# Designing a minibinder against human threonylcarbamoyl-AMP synthase

The target is the YrdC-like domain of human threonylcarbamoyl-AMP synthase.

Target sequence: TEALRAAVAELRAGAVVAVPTDTLYGLACAASCSAALRAVYRLKGRSEAKPLAVCLGRVADVYRYCRVRVPEGLLKDLLPGPVTLVMERSEELNKDLNPFTPLVGIRIPDHAFMQDLAQMFEGPLALTSANLSSQASSLNVEEFQDLWPQLSLVIDGGQIGDGQSPECRLGSTVVDLSVPGKFGIIRPGCA

Starting binder sequence: MRRLPADREPTEEELLSAEERYRRHKERMAKAFEKWFGPGLTPEERREFRRYLREHGFNVPEDEQ

Every structure and every effect on binding described here comes from computation rather than experiment.

## Trial 1: R2W

The predicted binding outcome for R2W is a loss against the parent, meaning the best design so far. In the binder's strand, R2 forms a salt bridge with target E2 and backbone hydrogen bonds with target S152 and V154. Tryptophan gives up the charge, which may matter, but the variant cannot be placed reliably. R2 stays.

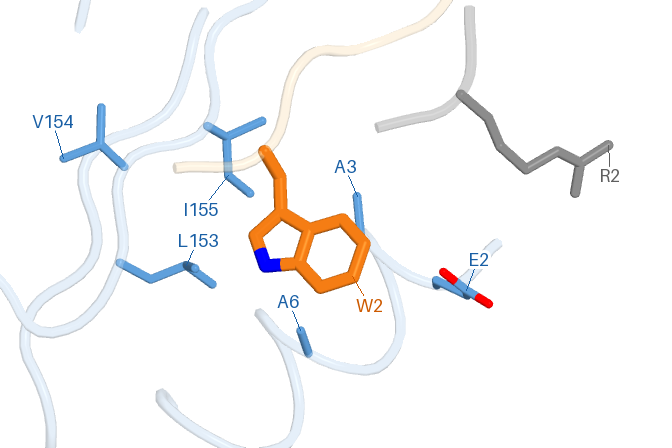
R2W near target E2, L153 and V154, with the old binder overlaid on the new pose (old side chain gray, new orange, target residues blue). Dashes in these pictures mark polar contacts in a single prediction; some don't hold up in repeat predictions, and the text doesn't count them.

## Trial 2: R8V

R8V seems not to matter for predicted binding and is not kept. This binder loop position loses its salt bridge with target D116, while valine rests against target L4, A112 and F113. The added nonpolar contact may offset the lost charge pair.

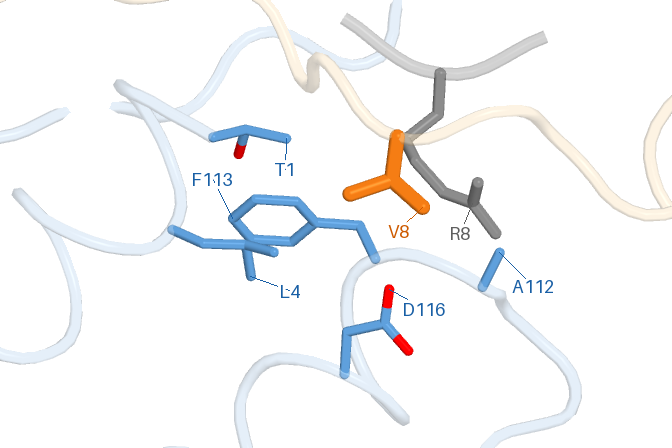
R8V beside target L4, A112, F113 and D116.

## Trial 3: L4F+R8A

With L4F+R8A, binding is expected to stay level with the parent. Binder L4 lies against target E2, A3 and L153, and binder R8 pairs with target D116. The variant's pose is too uncertain to explain the result, and the parent stays.

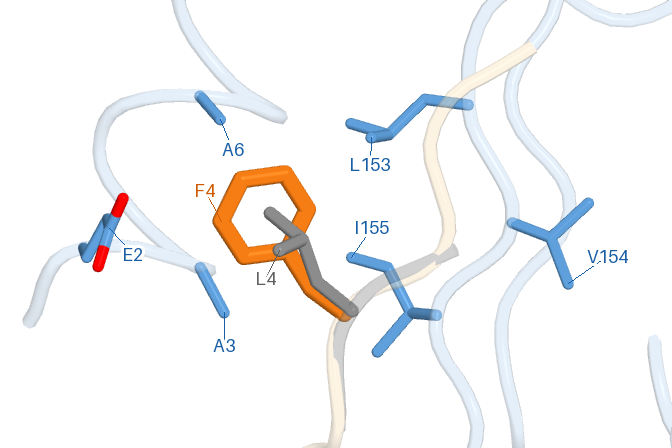
L4F near target E2, A3, A6 and L153.

## Trial 4: F37T+F58R

Computed against the parent, F37T+F58R is negative for binding and is dropped. Binder F37, in helix 1, touches target L74 and F183, whereas binder loop residue F58 has no consistent partner. Losing aromatic surface may be costly, but the new pose is unreliable and neither mutation is isolated.

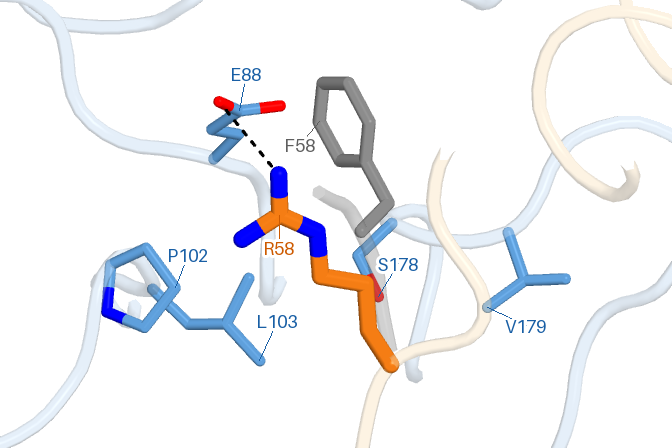
F58R near target E88, P102 and L103, with the old binder overlaid on the new pose.

## Trial 5: R8W+A18P+F49L

R8W+A18P+F49L is predicted to make the binder neither tighter nor looser. Binder W8 replaces the salt bridge with packing against target L4, A112, F113 and D116. In the binder's helices, P18 meets target G161 and C168, and position 49 moves from target K182 and F183 to D176 and I186. None of the mutations is kept.

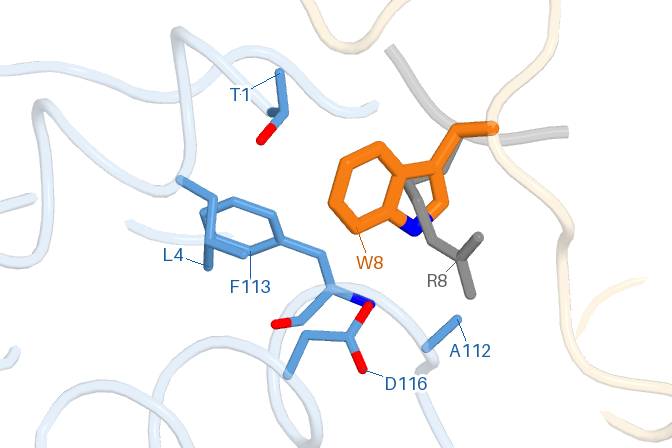
R8W beside target L4, A112, F113 and D116.

## Trial 6: F37H

The F37H variant shows essentially unchanged binding in the model. The more polar histidine loses phenylalanine's contacts with target L74 and F183. New contacts elsewhere, including a hydrogen bond from binder R21 to the target D22 backbone, may compensate. F37 stays.

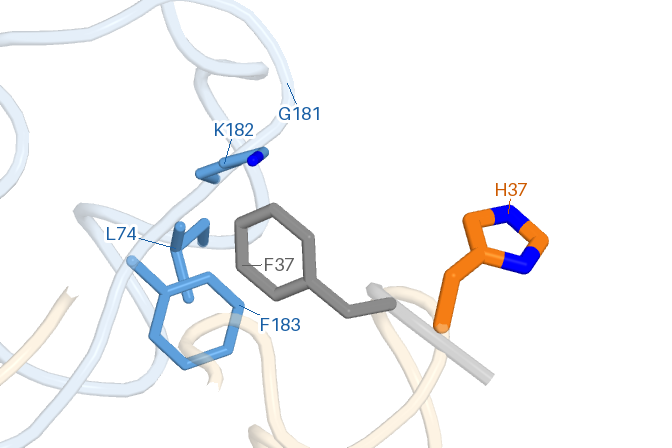
F37H near target L74 and F183.

## Trial 7: Y52F

Against the parent, the predicted outcome for Y52F is a gain in binding. Binder Y52, in helix 2, has no stable contact, whereas phenylalanine settles against target F183 and I185. The pose shifts, and binder H56 and F58 also reach target I185. The benefit plausibly comes from this wider coverage of a hydrophobic patch. Y52F is carried forward.

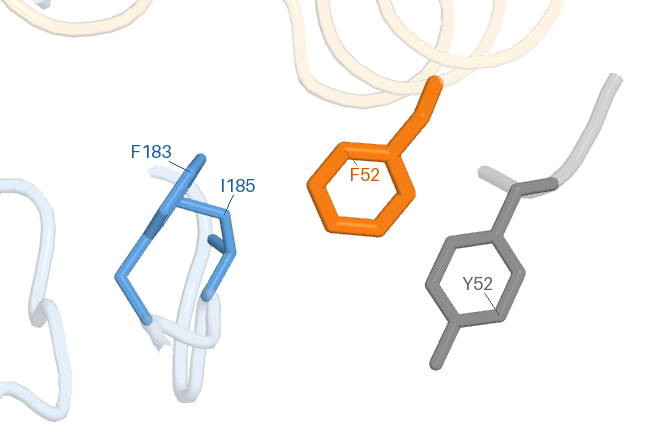
Y52F at target F183 and I185, with the old binder overlaid on the new pose.

## Trial 8: H25T+W36H+F52Y

H25T+W36H+F52Y appears to make no difference to computed binding and is not kept. Binder T25 retains target P82 but loses G81. Binder H36 loses target P71, keeps a hydrogen bond to D77 and adds one to the L74 backbone. Binder Y52 now contacts target F183 and I185 and hydrogen-bonds to the I185 backbone, so tyrosine can also fit this patch.

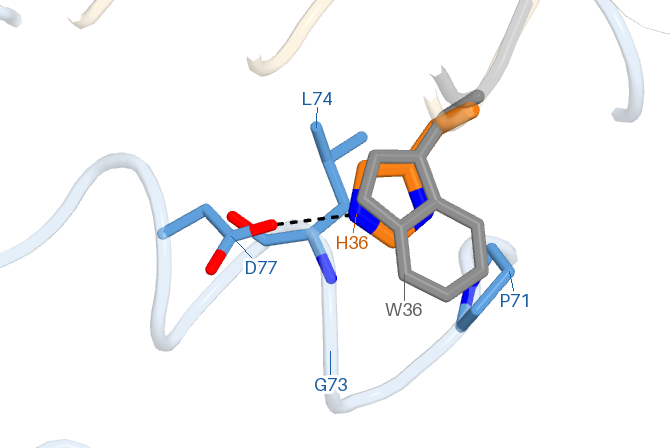
W36H near target P71, G73, L74 and D77.

## Trial 9: M1F+P5H+W36M

With M1F+P5H+W36M, binding is expected to decrease, so the parent stays. Binder F1 keeps target W148 and V154 but loses L151, and binder H5 leans on target D156. Binder M36 retains only target P71, giving up G73, L74 and the D77 hydrogen bond. Binder K35 also loses its salt bridge to D77. Thinner contact here is a plausible cause, though no mutation is isolated.

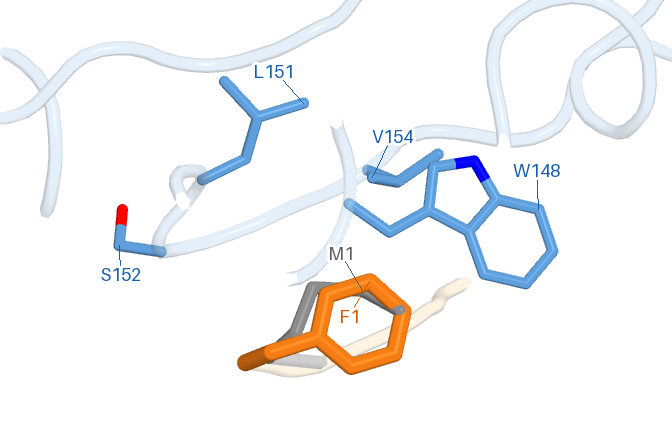
M1F near target W148, L151 and V154.

## Trial 10: R8A

Computed against the parent, R8A is flat for binding and is not adopted. In this parent, binder R8 has no persistent target contact, and alanine makes none either, suggesting that the side chain contributes little.

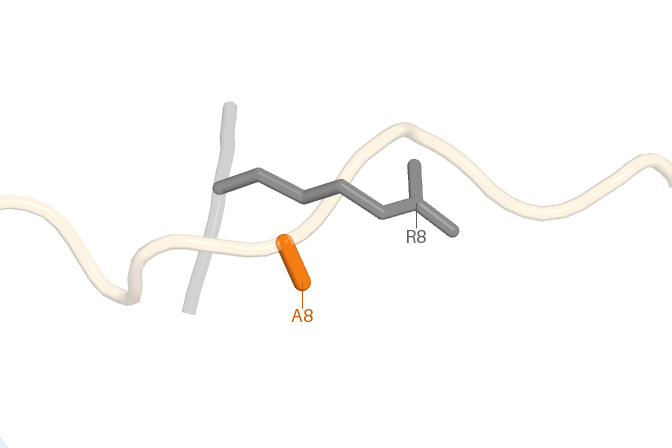
R8A, with no target residue close enough to draw.

## Trial 11: K26R+F52Y+N59E

K26R+F52Y+N59E is predicted to give a looser binder and is dropped. Of these binder positions, only F52 consistently touches the target in the parent, at F183 and I185. The variant has no dependable pose, so contacts cannot explain the loss.

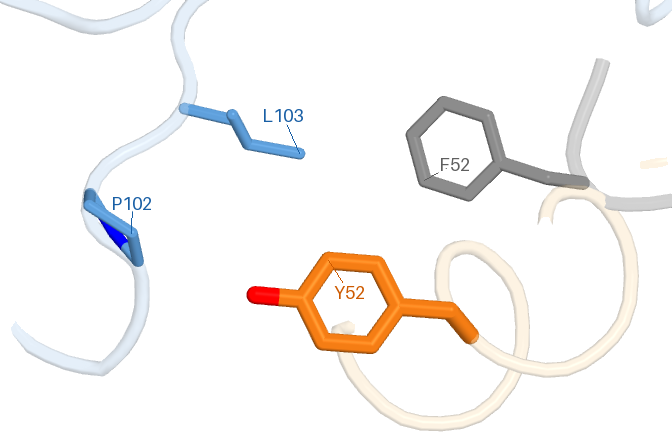
F52Y near target P102 and L103, with the old binder overlaid on the new pose.

## Trial 12: R3L

The R3L variant shows about the same modelled binding as the parent. This binder strand position trades salt bridges with target E142 and D156 for nonpolar contact with V154. The bridges seem replaceable, although new contacts from binder R8 and Y22 may mask a cost. R3 stays.

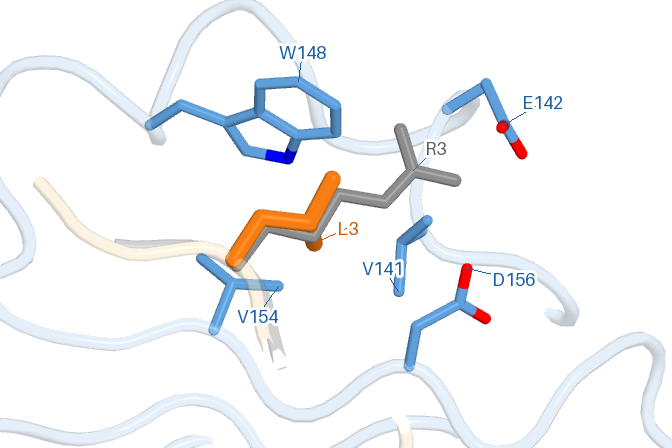
R3L near target E142, V154 and D156.

## Trial 13: K26R+M29Y

The predicted binding outcome for K26R+M29Y is a slight gain over the parent. In helix 1, binder M29 touches target L78, V83 and T173. Tyrosine covers target L78, P82, V83 and A191 and hydrogen-bonds to the L78 backbone. Binder R26 only grazes target G189 and A191, where lysine has no regular contact. The larger ring with its polar tip seems the likelier contributor, but it is not tested alone. Both mutations are carried forward.

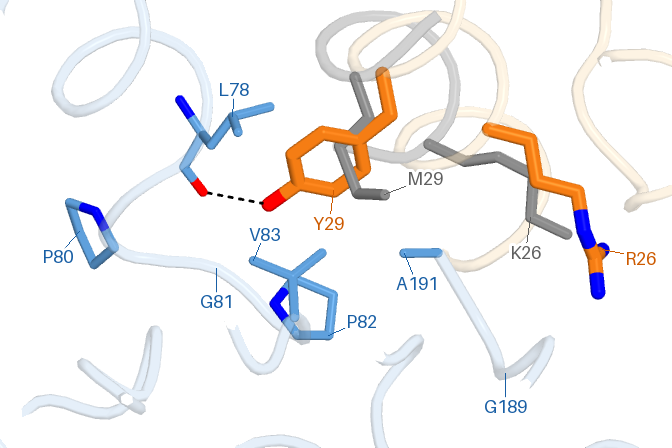
M29Y and K26R near target L78, P82, V83, G189 and A191.

## Trial 14: L4W+H25T

L4W+H25T seems to leave predicted binding where it is. At binder position 4, the bulky tryptophan moves from target E2, A3 and L153 to H111, A112 and F113, keeping backbone pairing with D156 but not V154. Binder T25 touches target P82 and A191, as histidine does. Contacts are exchanged with no evident benefit, and the parent stays.

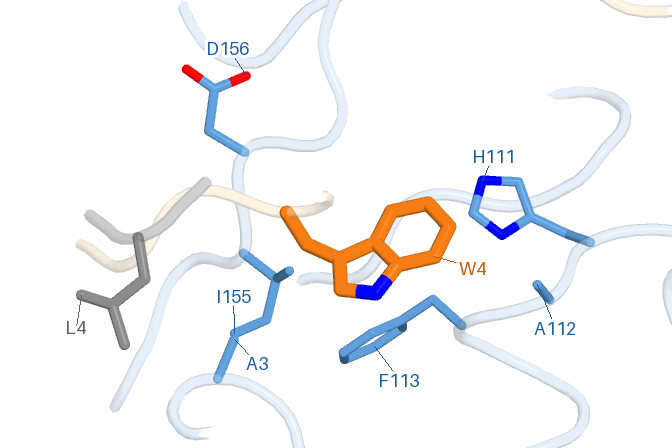
L4W near target H111, A112, F113 and D156, with the old binder overlaid on the new pose.

## Trial 15: E13S+F49L+F52Y

With E13S+F49L+F52Y, binding is expected to increase relative to the parent. Binder loop residue E13 puts a negative charge near target D110, and serine replaces that likely repulsion with a hydrogen bond. Binder L49 keeps contact with target F183, while binder Y52 preserves its packing and adds a hydrogen bond to the target I185 backbone. Charge relief and the new bonds may each help, but their shares are unknown. All three mutations are carried forward.

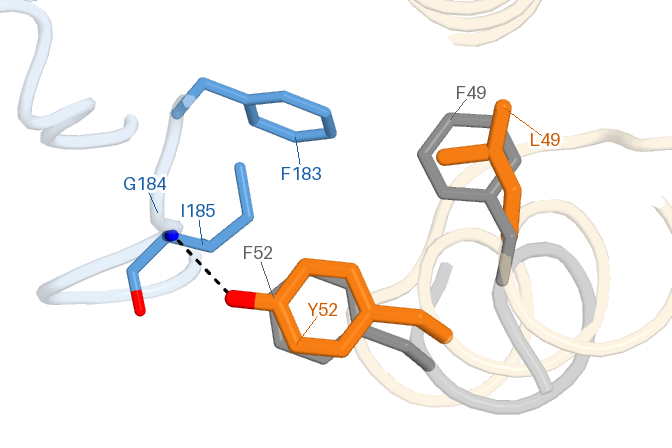
F52Y and F49L beside target F183, G184 and I185.

## Trial 16: L4F

The computed effect of L4F on binding is flat against the parent. Phenylalanine preserves leucine's contacts and backbone pairing and also reaches target A6. The site appears to accept a larger hydrophobic group without rewarding it, and binder L4 stays.

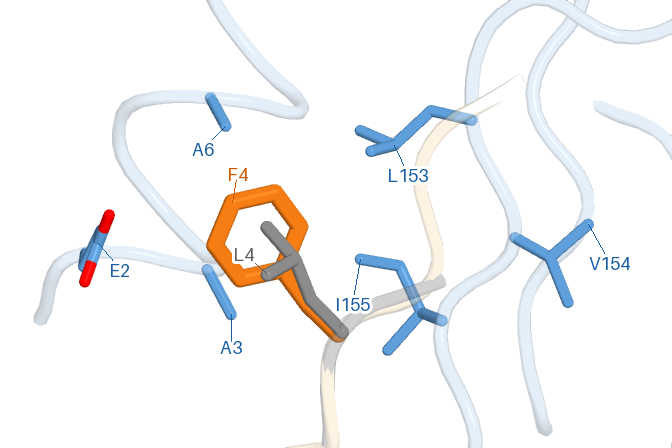
L4F beside target E2, A3, A6 and L153.

## Trial 17: H56N

H56N is predicted to give a tighter binder and is carried forward. Both histidine and the smaller asparagine rest against target I185 from binder helix 2, and binder R3 loses contact with target W148. These contacts do not explain the gain.

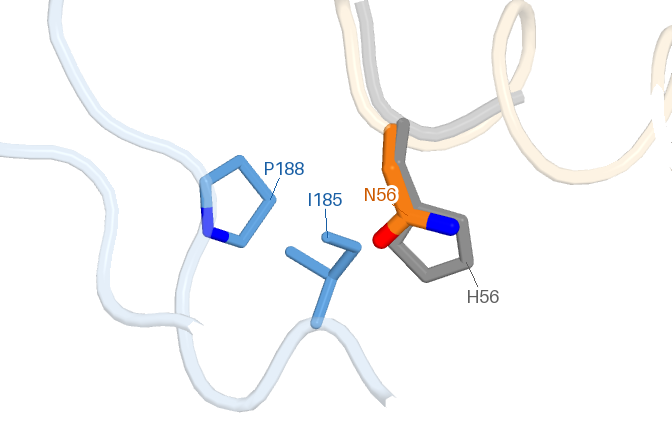
H56N near target I185 and P188.

## Trial 18: W36H+N59E

The W36H+N59E variant shows far poorer predicted binding and is dropped. Binder H36 again loses target P71 while hydrogen-bonding to D77 and the L74 backbone. Binder loop position 59, previously unengaged, forms a salt bridge with target K50. The pose shifts, and binder R21 and Y22 lose their hydrogen bonds to the target D22 backbone. Since W36H is tolerated in trial 8 and N59E also features in the loss in trial 11, glutamate is the stronger suspect, though neither is tested alone.

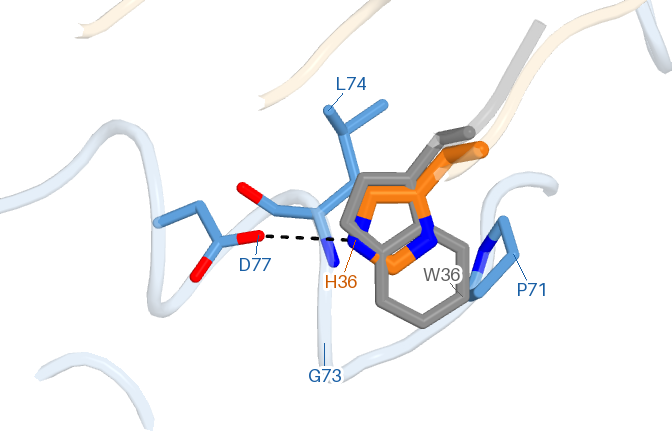
W36H beside target P71, G73, L74 and D77.

## The final design

The best design is the trial 17 variant, with far better predicted binding than the start and a moderately confident interface model. It carries E13S+K26R+M29Y+F49L+H56N, and position 52 is back to tyrosine.

Final binder sequence: MRRLPADREPTESELLSAEERYRRHRERYAKAFEKWFGPGLTPEERRELRRYLRENGFNVPEDEQ

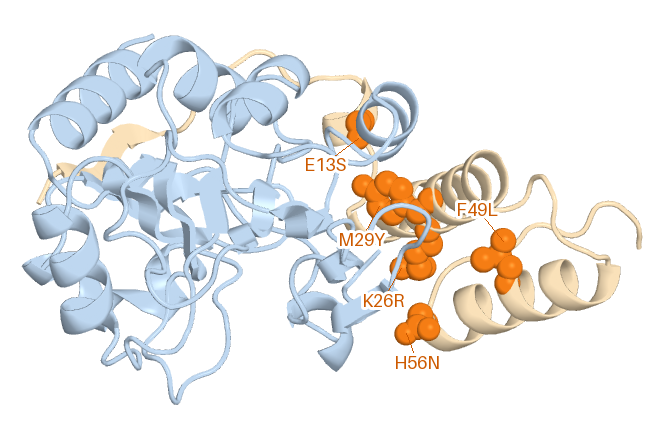
The final complex, with the target pale blue, the binder pale orange and side chains that differ from the start as orange spheres.

## What this target wants from a binder

The predictions favor a binder strand whose backbone pairs with target S152, V154 and D156. Arginine is preferred to tryptophan at binder position 2, near target E2. Leucine suffices at position 4, and positions 3 and 8 tolerate losing their charge.

In helix 1, the favored design sets aromatic Y29, F33, W36 and F37 against the hydrophobic surface around target L74, L78, V83 and F183, with binder K35 and W36 making polar contacts to target D77. Helix 2 covers target F183 and I185, using leucine at 49, an aromatic ring at 52 and asparagine in preference to histidine at 56. Near target D110, a small, neutral hydrogen-bonding residue appears to suit binder position 13, although the support for S13, Y29 and L49 comes only from combined mutations.

The predictions argue against R2W and, less directly, against glutamate at binder position 59 and combinations that strip aromatic rings from positions 36, 37 or 58. An added contact, even a salt bridge, is best judged alongside what happens to the rest of the modelled interface.